Nanobody substitutions against 3-dehydroquinate dehydratase

The surface that this nanobody covered on 3-dehydroquinate dehydratase from Helicobacter hepaticus was made of helices and loops, with nonpolar patches, an acidic side chain and exposed backbone groups. All structures and binding effects described here were computed, and none was measured.

Target sequence: MKILVIQGPNLNILGHREPHIYGNFTLDQIHNNLQAQAKQNNAELEFFQSNFEGEIIDKLQECIGGEYAGVLINPAAFSHTSIAIADAIASCGVPVIEVHISNIHAREEYRSKSYTGAVSAGVITGFGAFGYHLALMGILQIANEIAALKAQQNNQNA

Starting nanobody, numbered sequentially along the chain: QVQLQESGGGLVQPGGSLRLSCAASGFTVSDYNLSWVRQAPGEGREWVSSIIYDTGSTYYADSVKGRFTIARDNVKNTLYLLMDSLKSDDTAVYYCARIGPDKLGLISWGQGTQVTVSS

This is the structural model for those sequences.
């Protein structure tokens, strides 16, 4: 089963700025560790990072083509501003879990609202880089439950 | 029992127009995010257009923007795709898809309707 991992704006420089907020892990280190976990669970990951709202939207829209079983997304600042990414999540046809490294509720008040989180299957916030590992566990469980529901549905119609 | 039934496909000349219909039963079209997806021979599925249930916001793939219009009719419980200025590249089977409201993204698919833009 294939999971898409989307990293939003400025995450390409993670580990070089604000380590007191985000820790010392680079994005490549996070992805390498997450890849190892996915292999242990017989899952394949595809990673995508963009600073551009439209590129993230386009990538989410590819999910309806049936290649992906789920999405992990850290939309970064777009969580708080992008109705368009939220609409893409709501219409991409796969479960989505939103991840934030920092606790968005312990920062500025405007960060406590997530438009993208409101349409996601779940939100994981404040666990640092470990949040991605929690999200992978969650999305694989959700994807397996969906596969079981589809199999049951086909048996009832057959 | 959820069913989606596409119709309105056919053979059309380049530059022509078609209206696809997707009759829904077992659910109300205004309660779900709905999409049109197409598949050309030998290719994967390609997202075409979506309509968001609560805002009515519409979105289009770049390849169809300005030529195609997604619409829903809540009285007839039907989703439409109005296709203008058709090109040979638009030749495909067109499916309507219902995206589940449970945020798990469960998709219900129709059978599809063939659109052929003649050479």
């Amino acid at each position: 089963m294939k999971i898409l991992v989307i990293q939003g704006p400025n995450l390409n420089i993670l580990g070089h700025r604000e380590p007191h907020i985000y820790g010392n892990f680079t994005l490549d280190q996070i992805h390498n560790n997450l890849q190892a976990q996915a292999k242990q669970n017989n899952a394949e990951l595809e990673f995508f990072q963009s600073n551009f709202e439209g590129e993230i939207i386009d990538k989410l829209q590819e999910c309806i083509g049936g290649e992906y079983a789920g999405v992990l997304i850290n939309p970064a600042a777009f969580s708080h501003t992008s109705i368009a990414i939220a609409d893409a999540i709501a219409s991409c046809g796969v479960p989505v879990i939103e991840v934030h490294i920092s606790n968005i509720h312990a920062r500025e008040e405007y960060r406590s609202k997530s438009y993208t989180g409101a349409v996601s299957a779940g939100v994981i916030t404040g666990f640092g880089a470990f949040g991605y590992h929690l999200a992978l566990m969650g999305i694989l469980q959700i994807a397996n439950e969906i596969a079981a529901l589809k199999a049951q549905q086909n048996n009832q119609n057959a | 029992q959820v069913q989606l039934q596409e119709s309105g496909g056919g053979l059309v000349q380049p530059g022509g127009s078609l209206r696809l219909s997707c009759a829904a039963s077992g659910f109300t079209v205004s309660d779900y995010n709905l999409s049109w997806v197409r598949q050309a021979p030998g290719e994967g599925r390609e997202w075409v257009s979506s309509i968001i249930y609560d805002t009515g916001s519409t979105y289009y793939a770049d390849s169809v923007k300005g030529r195609f219009t997604i619409a829903r009719d809540n009285v007839k419980n039907t989703l439409y795709l109005l296709m203008d200025s058709l090109k040979s590249d638009d030749t495909a089977v067109y499916y309507c898809a219902r995206i589940g409201p449970d945020k798990l993204g469960l998709i219900s698919w129709g059978q599809g309707t063939q659109v052929t833009v003649s050479s």

The binder's framework residues V37, R45 and W47 covered the target around Q61, I64 and G65. N33 in CDR1 hydrogen-bonded to the backbone of target A90, and CDR2 met target D87. CDR3 extended over target S91, G93, A118 to S120, and I146. Each design was made from, and compared with, the best one so far, called the baseline.

The first design carried G100S, at a CDR3 glycine with no persistent target contact. It was predicted to be tolerated but no better, and the baseline was unchanged. The serine did not engage the target either.

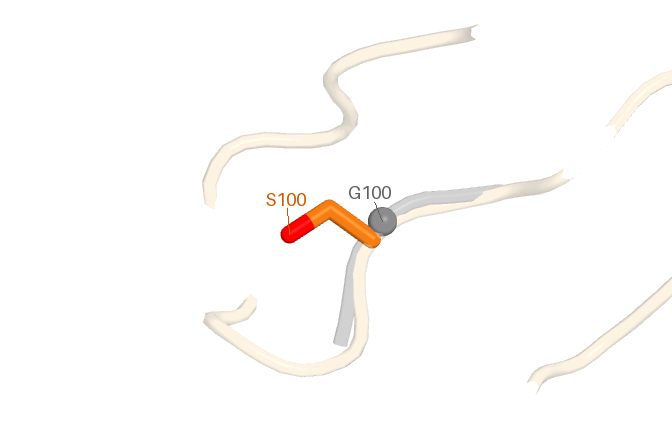
G100S is shown with no target residue near enough to draw, in the close-up scheme of gray for old side chains, orange for new ones and blue for target residues. The close-ups each come from a single predicted structure, whose polar contacts are dashed; some don't hold up in repeat predictions, and the text doesn't count them.

G100S+P101N also replaced the neighbouring proline, which likewise lacked a lasting contact. The design came out far ahead in the prediction and became the baseline. Neither new residue held a contact, so contacts do not explain the gain. Since G100S alone was neutral, P101N probably mattered, alone or with the serine, perhaps by freeing the loop from proline's backbone constraint.

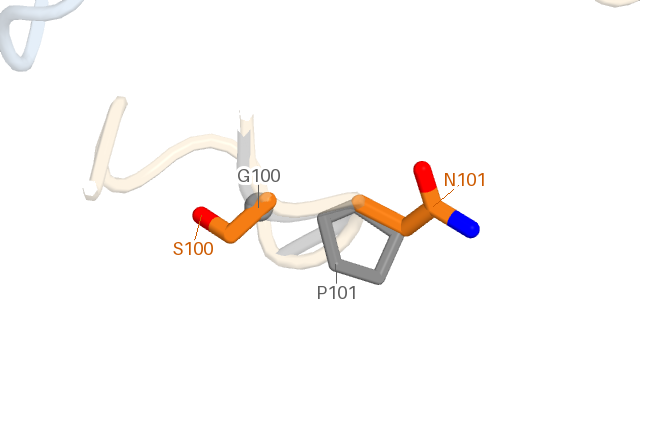
G100S+P101N is shown with no target residue within drawing range.

S35N+L104I altered a CDR1 serine that grazed target I64 and S91 and a CDR3 leucine that lightly touched target V94, P95, I142 and I146. The predicted loss was large, and the pair was dropped. The binder could not be placed reliably. A larger polar group at 35 or branching near the backbone at 104 may have fitted poorly.

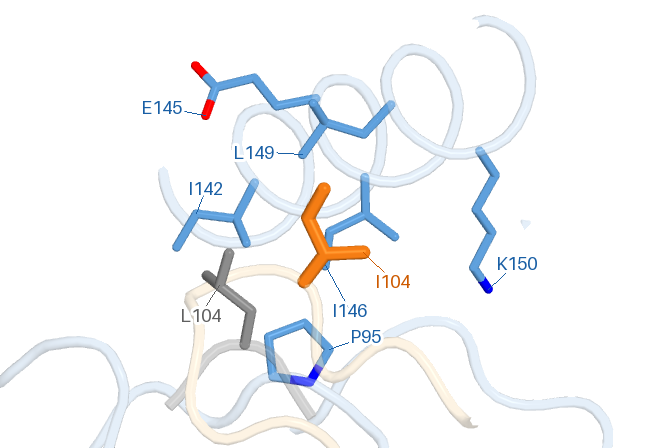
L104I is overlaid on the baseline pose near target P95, I142 and I146.

In G105S+L106Y, the CDR3 glycine had skimmed target G93, V94 and P95, while the leucine had rested on target I146. This design scored far below the baseline and gave no dependable pose. Both substitutions added bulk, which may have crowded CDR3 against the target.

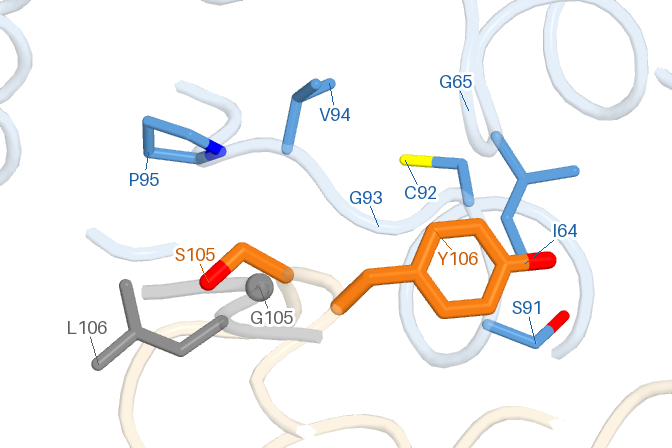
G105S+L106Y is overlaid on the baseline pose near target I64, G93, V94 and P95.

L104Y+G105F put aromatic rings at two CDR3 positions that had only brushed the target around V94 and P95. The modelled interface deteriorated sharply. Y104 lay against target A90 and V119 and made a backbone hydrogen bond with V94, while F105 met target I146 and K150. However, binder K103 traded target V119 and S120 for A121, and binder L106 left target I146 for I64. The new contacts apparently did not compensate for rearranging the loop.

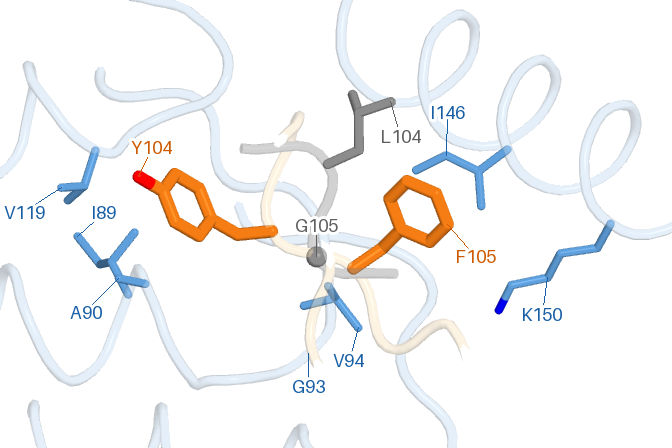
L104Y+G105F is shown with target A90, V94, V119, I146 and K150.

D54E+S57R changed CDR2, where the aspartate had no stable contact and the serine just reached target D87. The pair was predicted to be advantageous and was carried forward. R57 formed a salt bridge with target D87 and packed against I83, and binder D62 no longer sat near the like charge of target D58. E54 stayed off the target. Pairing a long, positive side chain with an acid is the likeliest explanation, although neither substitution was tested alone.

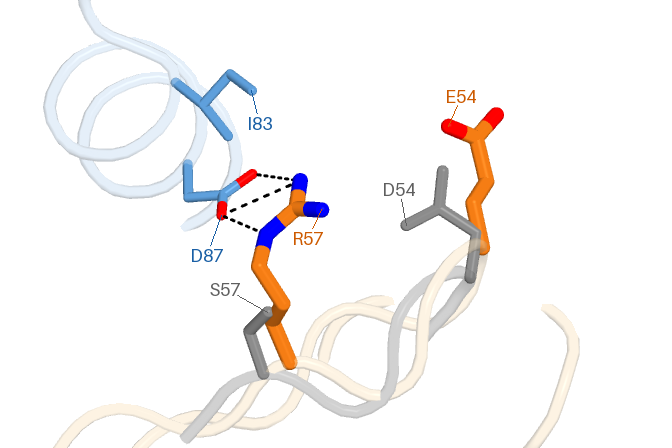
D54E+S57R is shown with target I83 and D87.

K103T+G105D replaced a CDR3 lysine lying along target V119 and S120, together with the glycine beside target G93 to P95. It came out behind in the prediction. The binder adopted a different pose, with D105 against target Q152 and T103 grazing the same residue. Shortening the lysine or placing a charge beside a nonpolar loop could have disfavored the earlier arrangement.

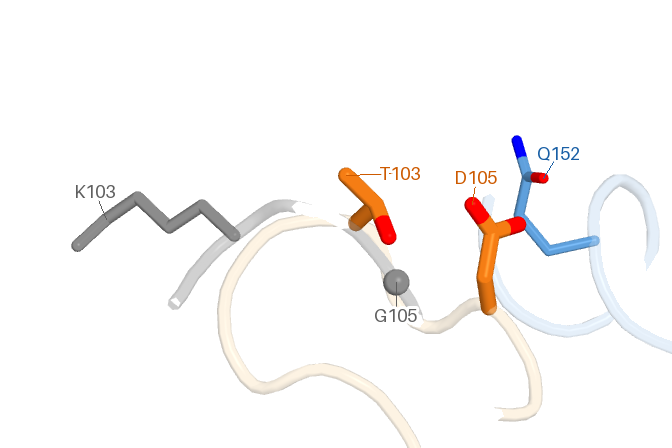
K103T+G105D is shown with target Q152, with the baseline binder overlaid on the variant's pose.

I99L+G105F combined a change at the same glycine with one at a CDR3 isoleucine seated on target S91 and G93. A large predicted loss followed. The pose shifted, neither new residue kept a contact, and binder K103 and L106 lost their packing. Either the ring or leucine's different branching may have unseated CDR3.

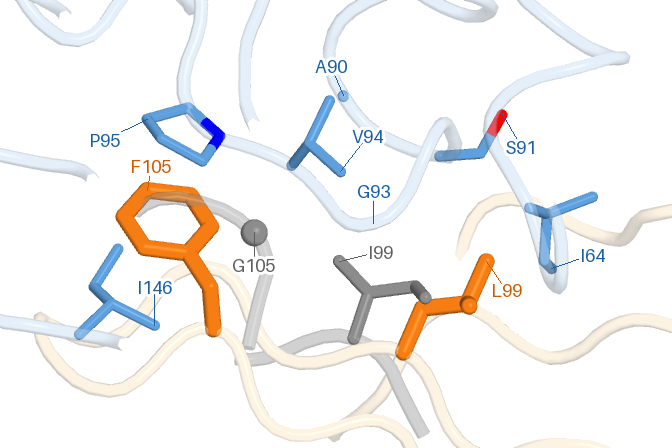
I99L+G105F is shown with target S91, G93, V94 and P95.

L106D exchanged the leucine on target I146 for aspartate. It scored far below the baseline, and no trustworthy pose emerged. This single substitution suggests that position 106 needs a nonpolar side chain, since a carboxylate is costly to remove from water and finds no partner in an isoleucine.

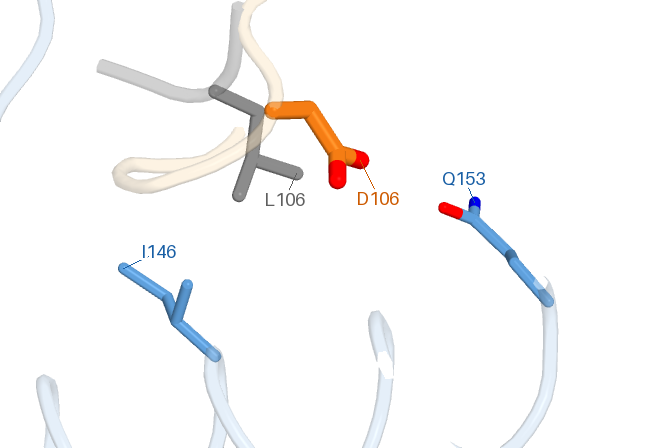
L106D is overlaid on the baseline pose near target I146 and Q153.

Y59R+A97Y replaced a CDR2 tyrosine that both lay against and hydrogen-bonded to target D87, and an alanine at the base of CDR3 with no regular contact. The pair was predicted to be strongly damaging. R59 made a salt bridge with target D87 and Y97 reached target I64, but binder W109 lost its contact with target G65. The ring at 97 may have disturbed framework packing, or a second arginine near R57 may have concentrated too much positive charge.

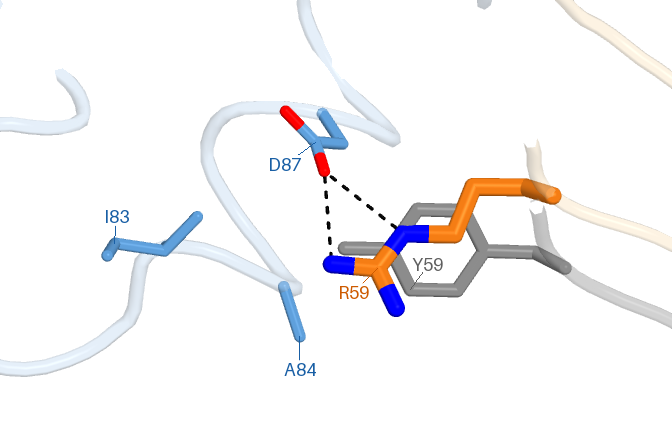
Y59R is shown with target I83, A84 and D87.

I107V trimmed one carbon from the CDR3 residue resting on target G93. The modelled interface improved, and this design became the baseline. Valine kept that contact, while binder W109 gained one with target I64. The smaller side chain plausibly let the nearby framework settle closer.

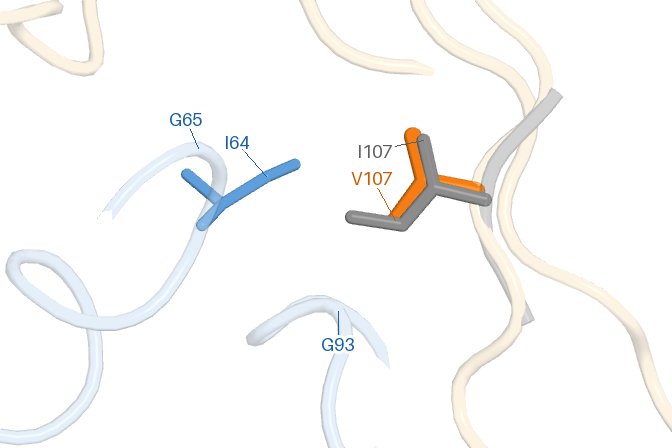
I107V is shown with target I64, G65 and G93.

I52N+K103P changed a CDR2 isoleucine that leaned on target D87 and the lysine, which now lay along target A118, V119 and S120. The design fell far behind in the prediction and could not be positioned with confidence. Proline removes the long side chain and restricts the backbone, which may have distorted CDR3, although lost nonpolar packing at 52 could also have contributed.

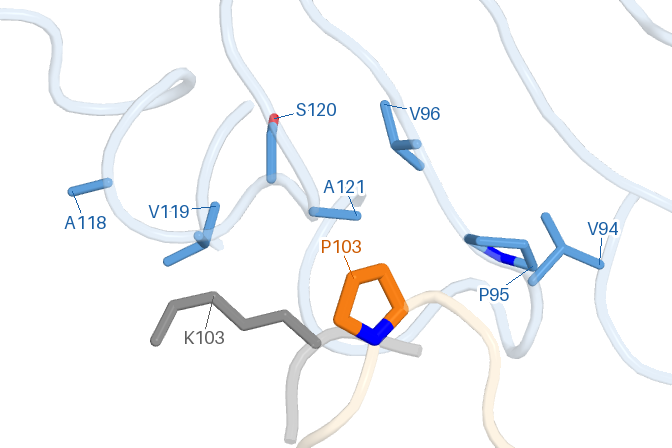
K103P is overlaid on the baseline pose near target A118, V119, S120 and A121.

K103E+G105L reversed the charge of that lysine and enlarged the glycine next to target G93 to P95. The result was a large predicted loss, with no reliable pose. Glutamate may be a poor partner for the backbone carbonyls around target A118, and leucine may have lacked room.

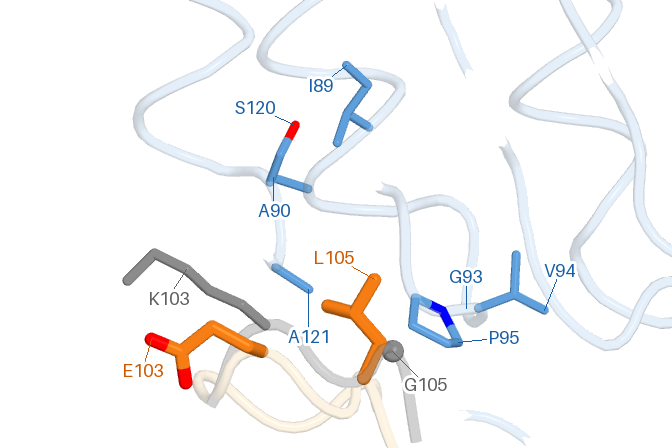
K103E+G105L is shown with target G93, V94, P95, S120 and A121.

S35T+S50T added a methyl group to two serines, in CDR1 and CDR2. Both had grazed target S91, and S35 had also grazed I64. The design scored level with the baseline and was not carried forward. T35 packed against target I64, T50 remained marginal, and binder K103 gained a hydrogen bond to the backbone of target A118. There seemed to be room for small additions, but little to gain from them.

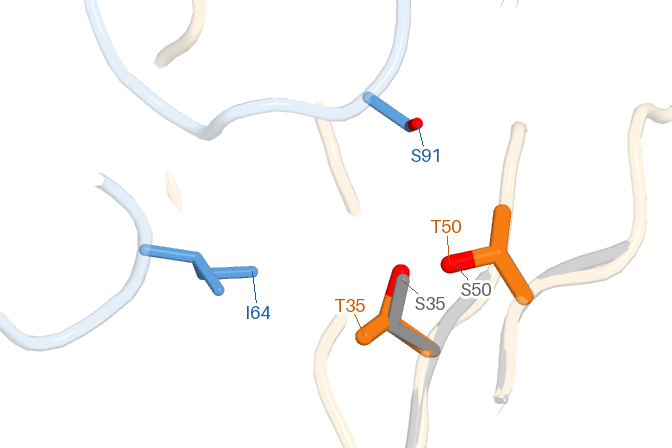
S35T+S50T is shown with target I64 and S91.

S35N+G105Y enlarged the serine near target I64 and S91 and the glycine near target G93 to P95. The modelled interface deteriorated greatly. N35 met target I64, and Y105 covered target V94, P95, I142 and I146. Yet the pose shifted, separating binder I99 from target S91 and binder K103 from target V119 and S120. The ring probably made its contacts at its neighbours' expense, though S35N may share the responsibility.

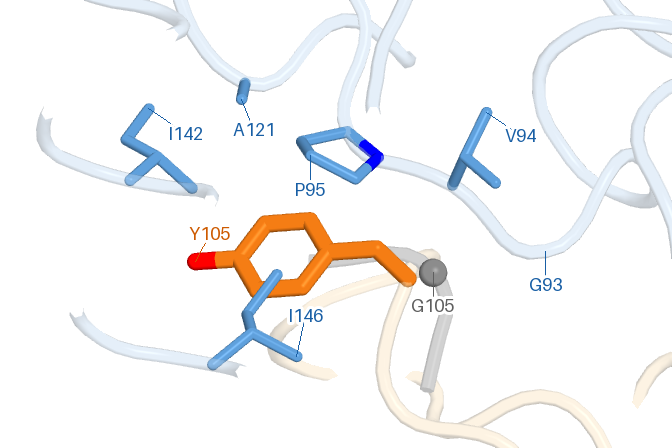
G105Y is shown with target V94, P95, I142 and I146.

L106V shortened the leucine on target I146 while keeping it nonpolar. It was predicted to be severely damaging, and the binder's placement became uncertain. Taken with L106D, this suggests that nonpolar character was not sufficient and that leucine's reach or shape also mattered.

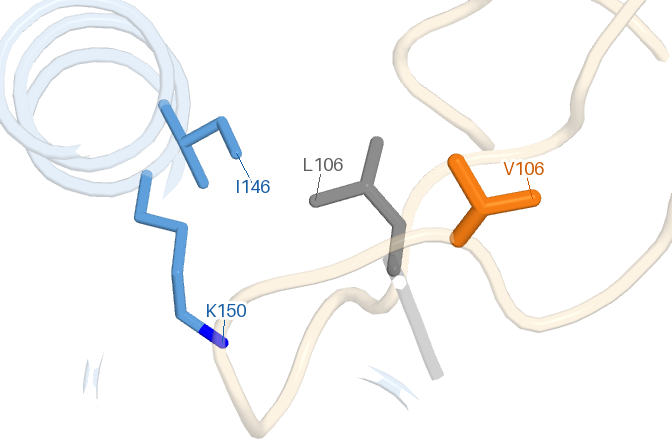
L106V is shown with target I146 and K150.

Y59D put an acid in place of the tyrosine hydrogen-bonded to target D87. The design came out far behind in the prediction. D59 only brushed target I57 and Q61, keeping neither the hydrogen bond nor the packing with D87. Those losses, perhaps with repulsion between the acids, are the likely cause.

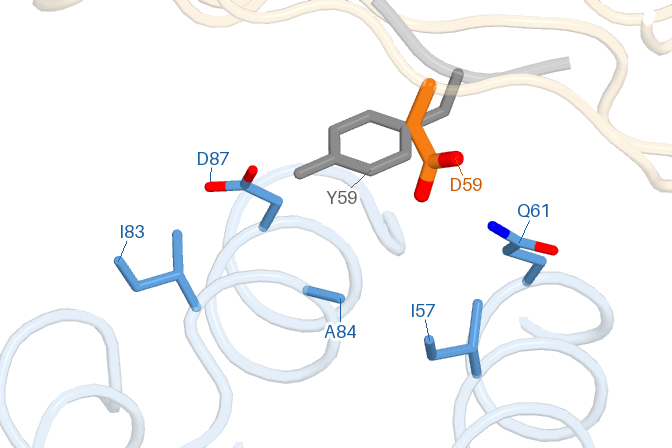
Y59D is shown with target I57, Q61 and D87.

S100G+K103P restored glycine at a position without lasting contacts and replaced the lysine along target A118 to S120. It scored far below the baseline and yielded no credible pose. Proline is the likelier cause, because glycine and serine at 100 had been interchangeable in the starting design and both designs with K103P fared similarly, but it was never tested alone.

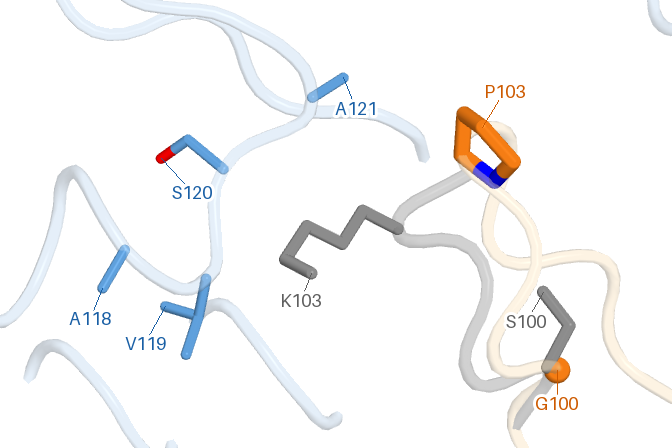
S100G+K103P is overlaid on the baseline pose near target A118, V119, S120 and A121.

The best design overall was D54E+S57R+G100S+P101N+I107V. It came out far ahead of the starting nanobody in the prediction, with a confidently modelled interface.

Final sequence: QVQLQESGGGLVQPGGSLRLSCAASGFTVSDYNLSWVRQAPGEGREWVSSIIYETGRTYYADSVKGRFTIARDNVKNTLYLLMDSLKSDDTAVYYCARISNDKLGLVSWGQGTQVTVSS

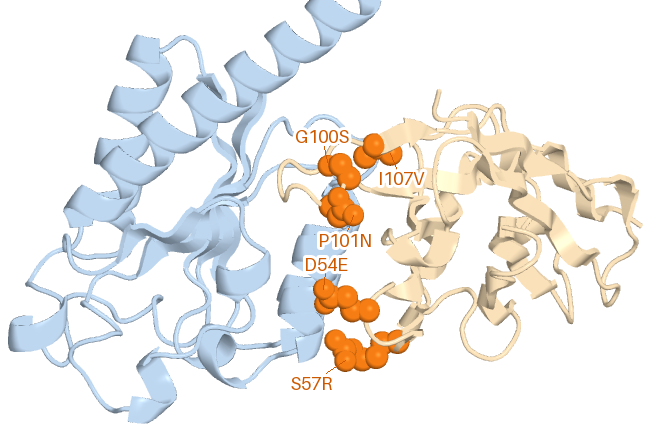
The final complex is shown with the target in pale blue, the binder in pale orange and side chains that differ from the start as orange spheres.

The predictions favor a binder that surrounds target D87 with complementary side chains: a nonpolar isoleucine at 52, a positive arginine at 57 and a hydrogen-bonding tyrosine at 59. The favored model also keeps binder N33 bonded to the backbone of target A90, and framework V37, R45, W47 and W109 over the target patch around I64 and G65.

In CDR3, the predictions favor isoleucine at 99 against target S91, a long lysine at 103 along target A118 to S120, leucine at 106 on target I146, and a compact valine at 107 on target G93. Serine and asparagine at 100 and 101 are favored as a pair, despite making no lasting contact. The clearest things to avoid are an acid at 59 and a shorter or acidic residue at 106. K103, L104 and G105 are also best retained, since every design that altered them brought a predicted loss, although each carried two substitutions. On this surface, extra contacts from bulky side chains gave no predicted benefit when the established packing was lost.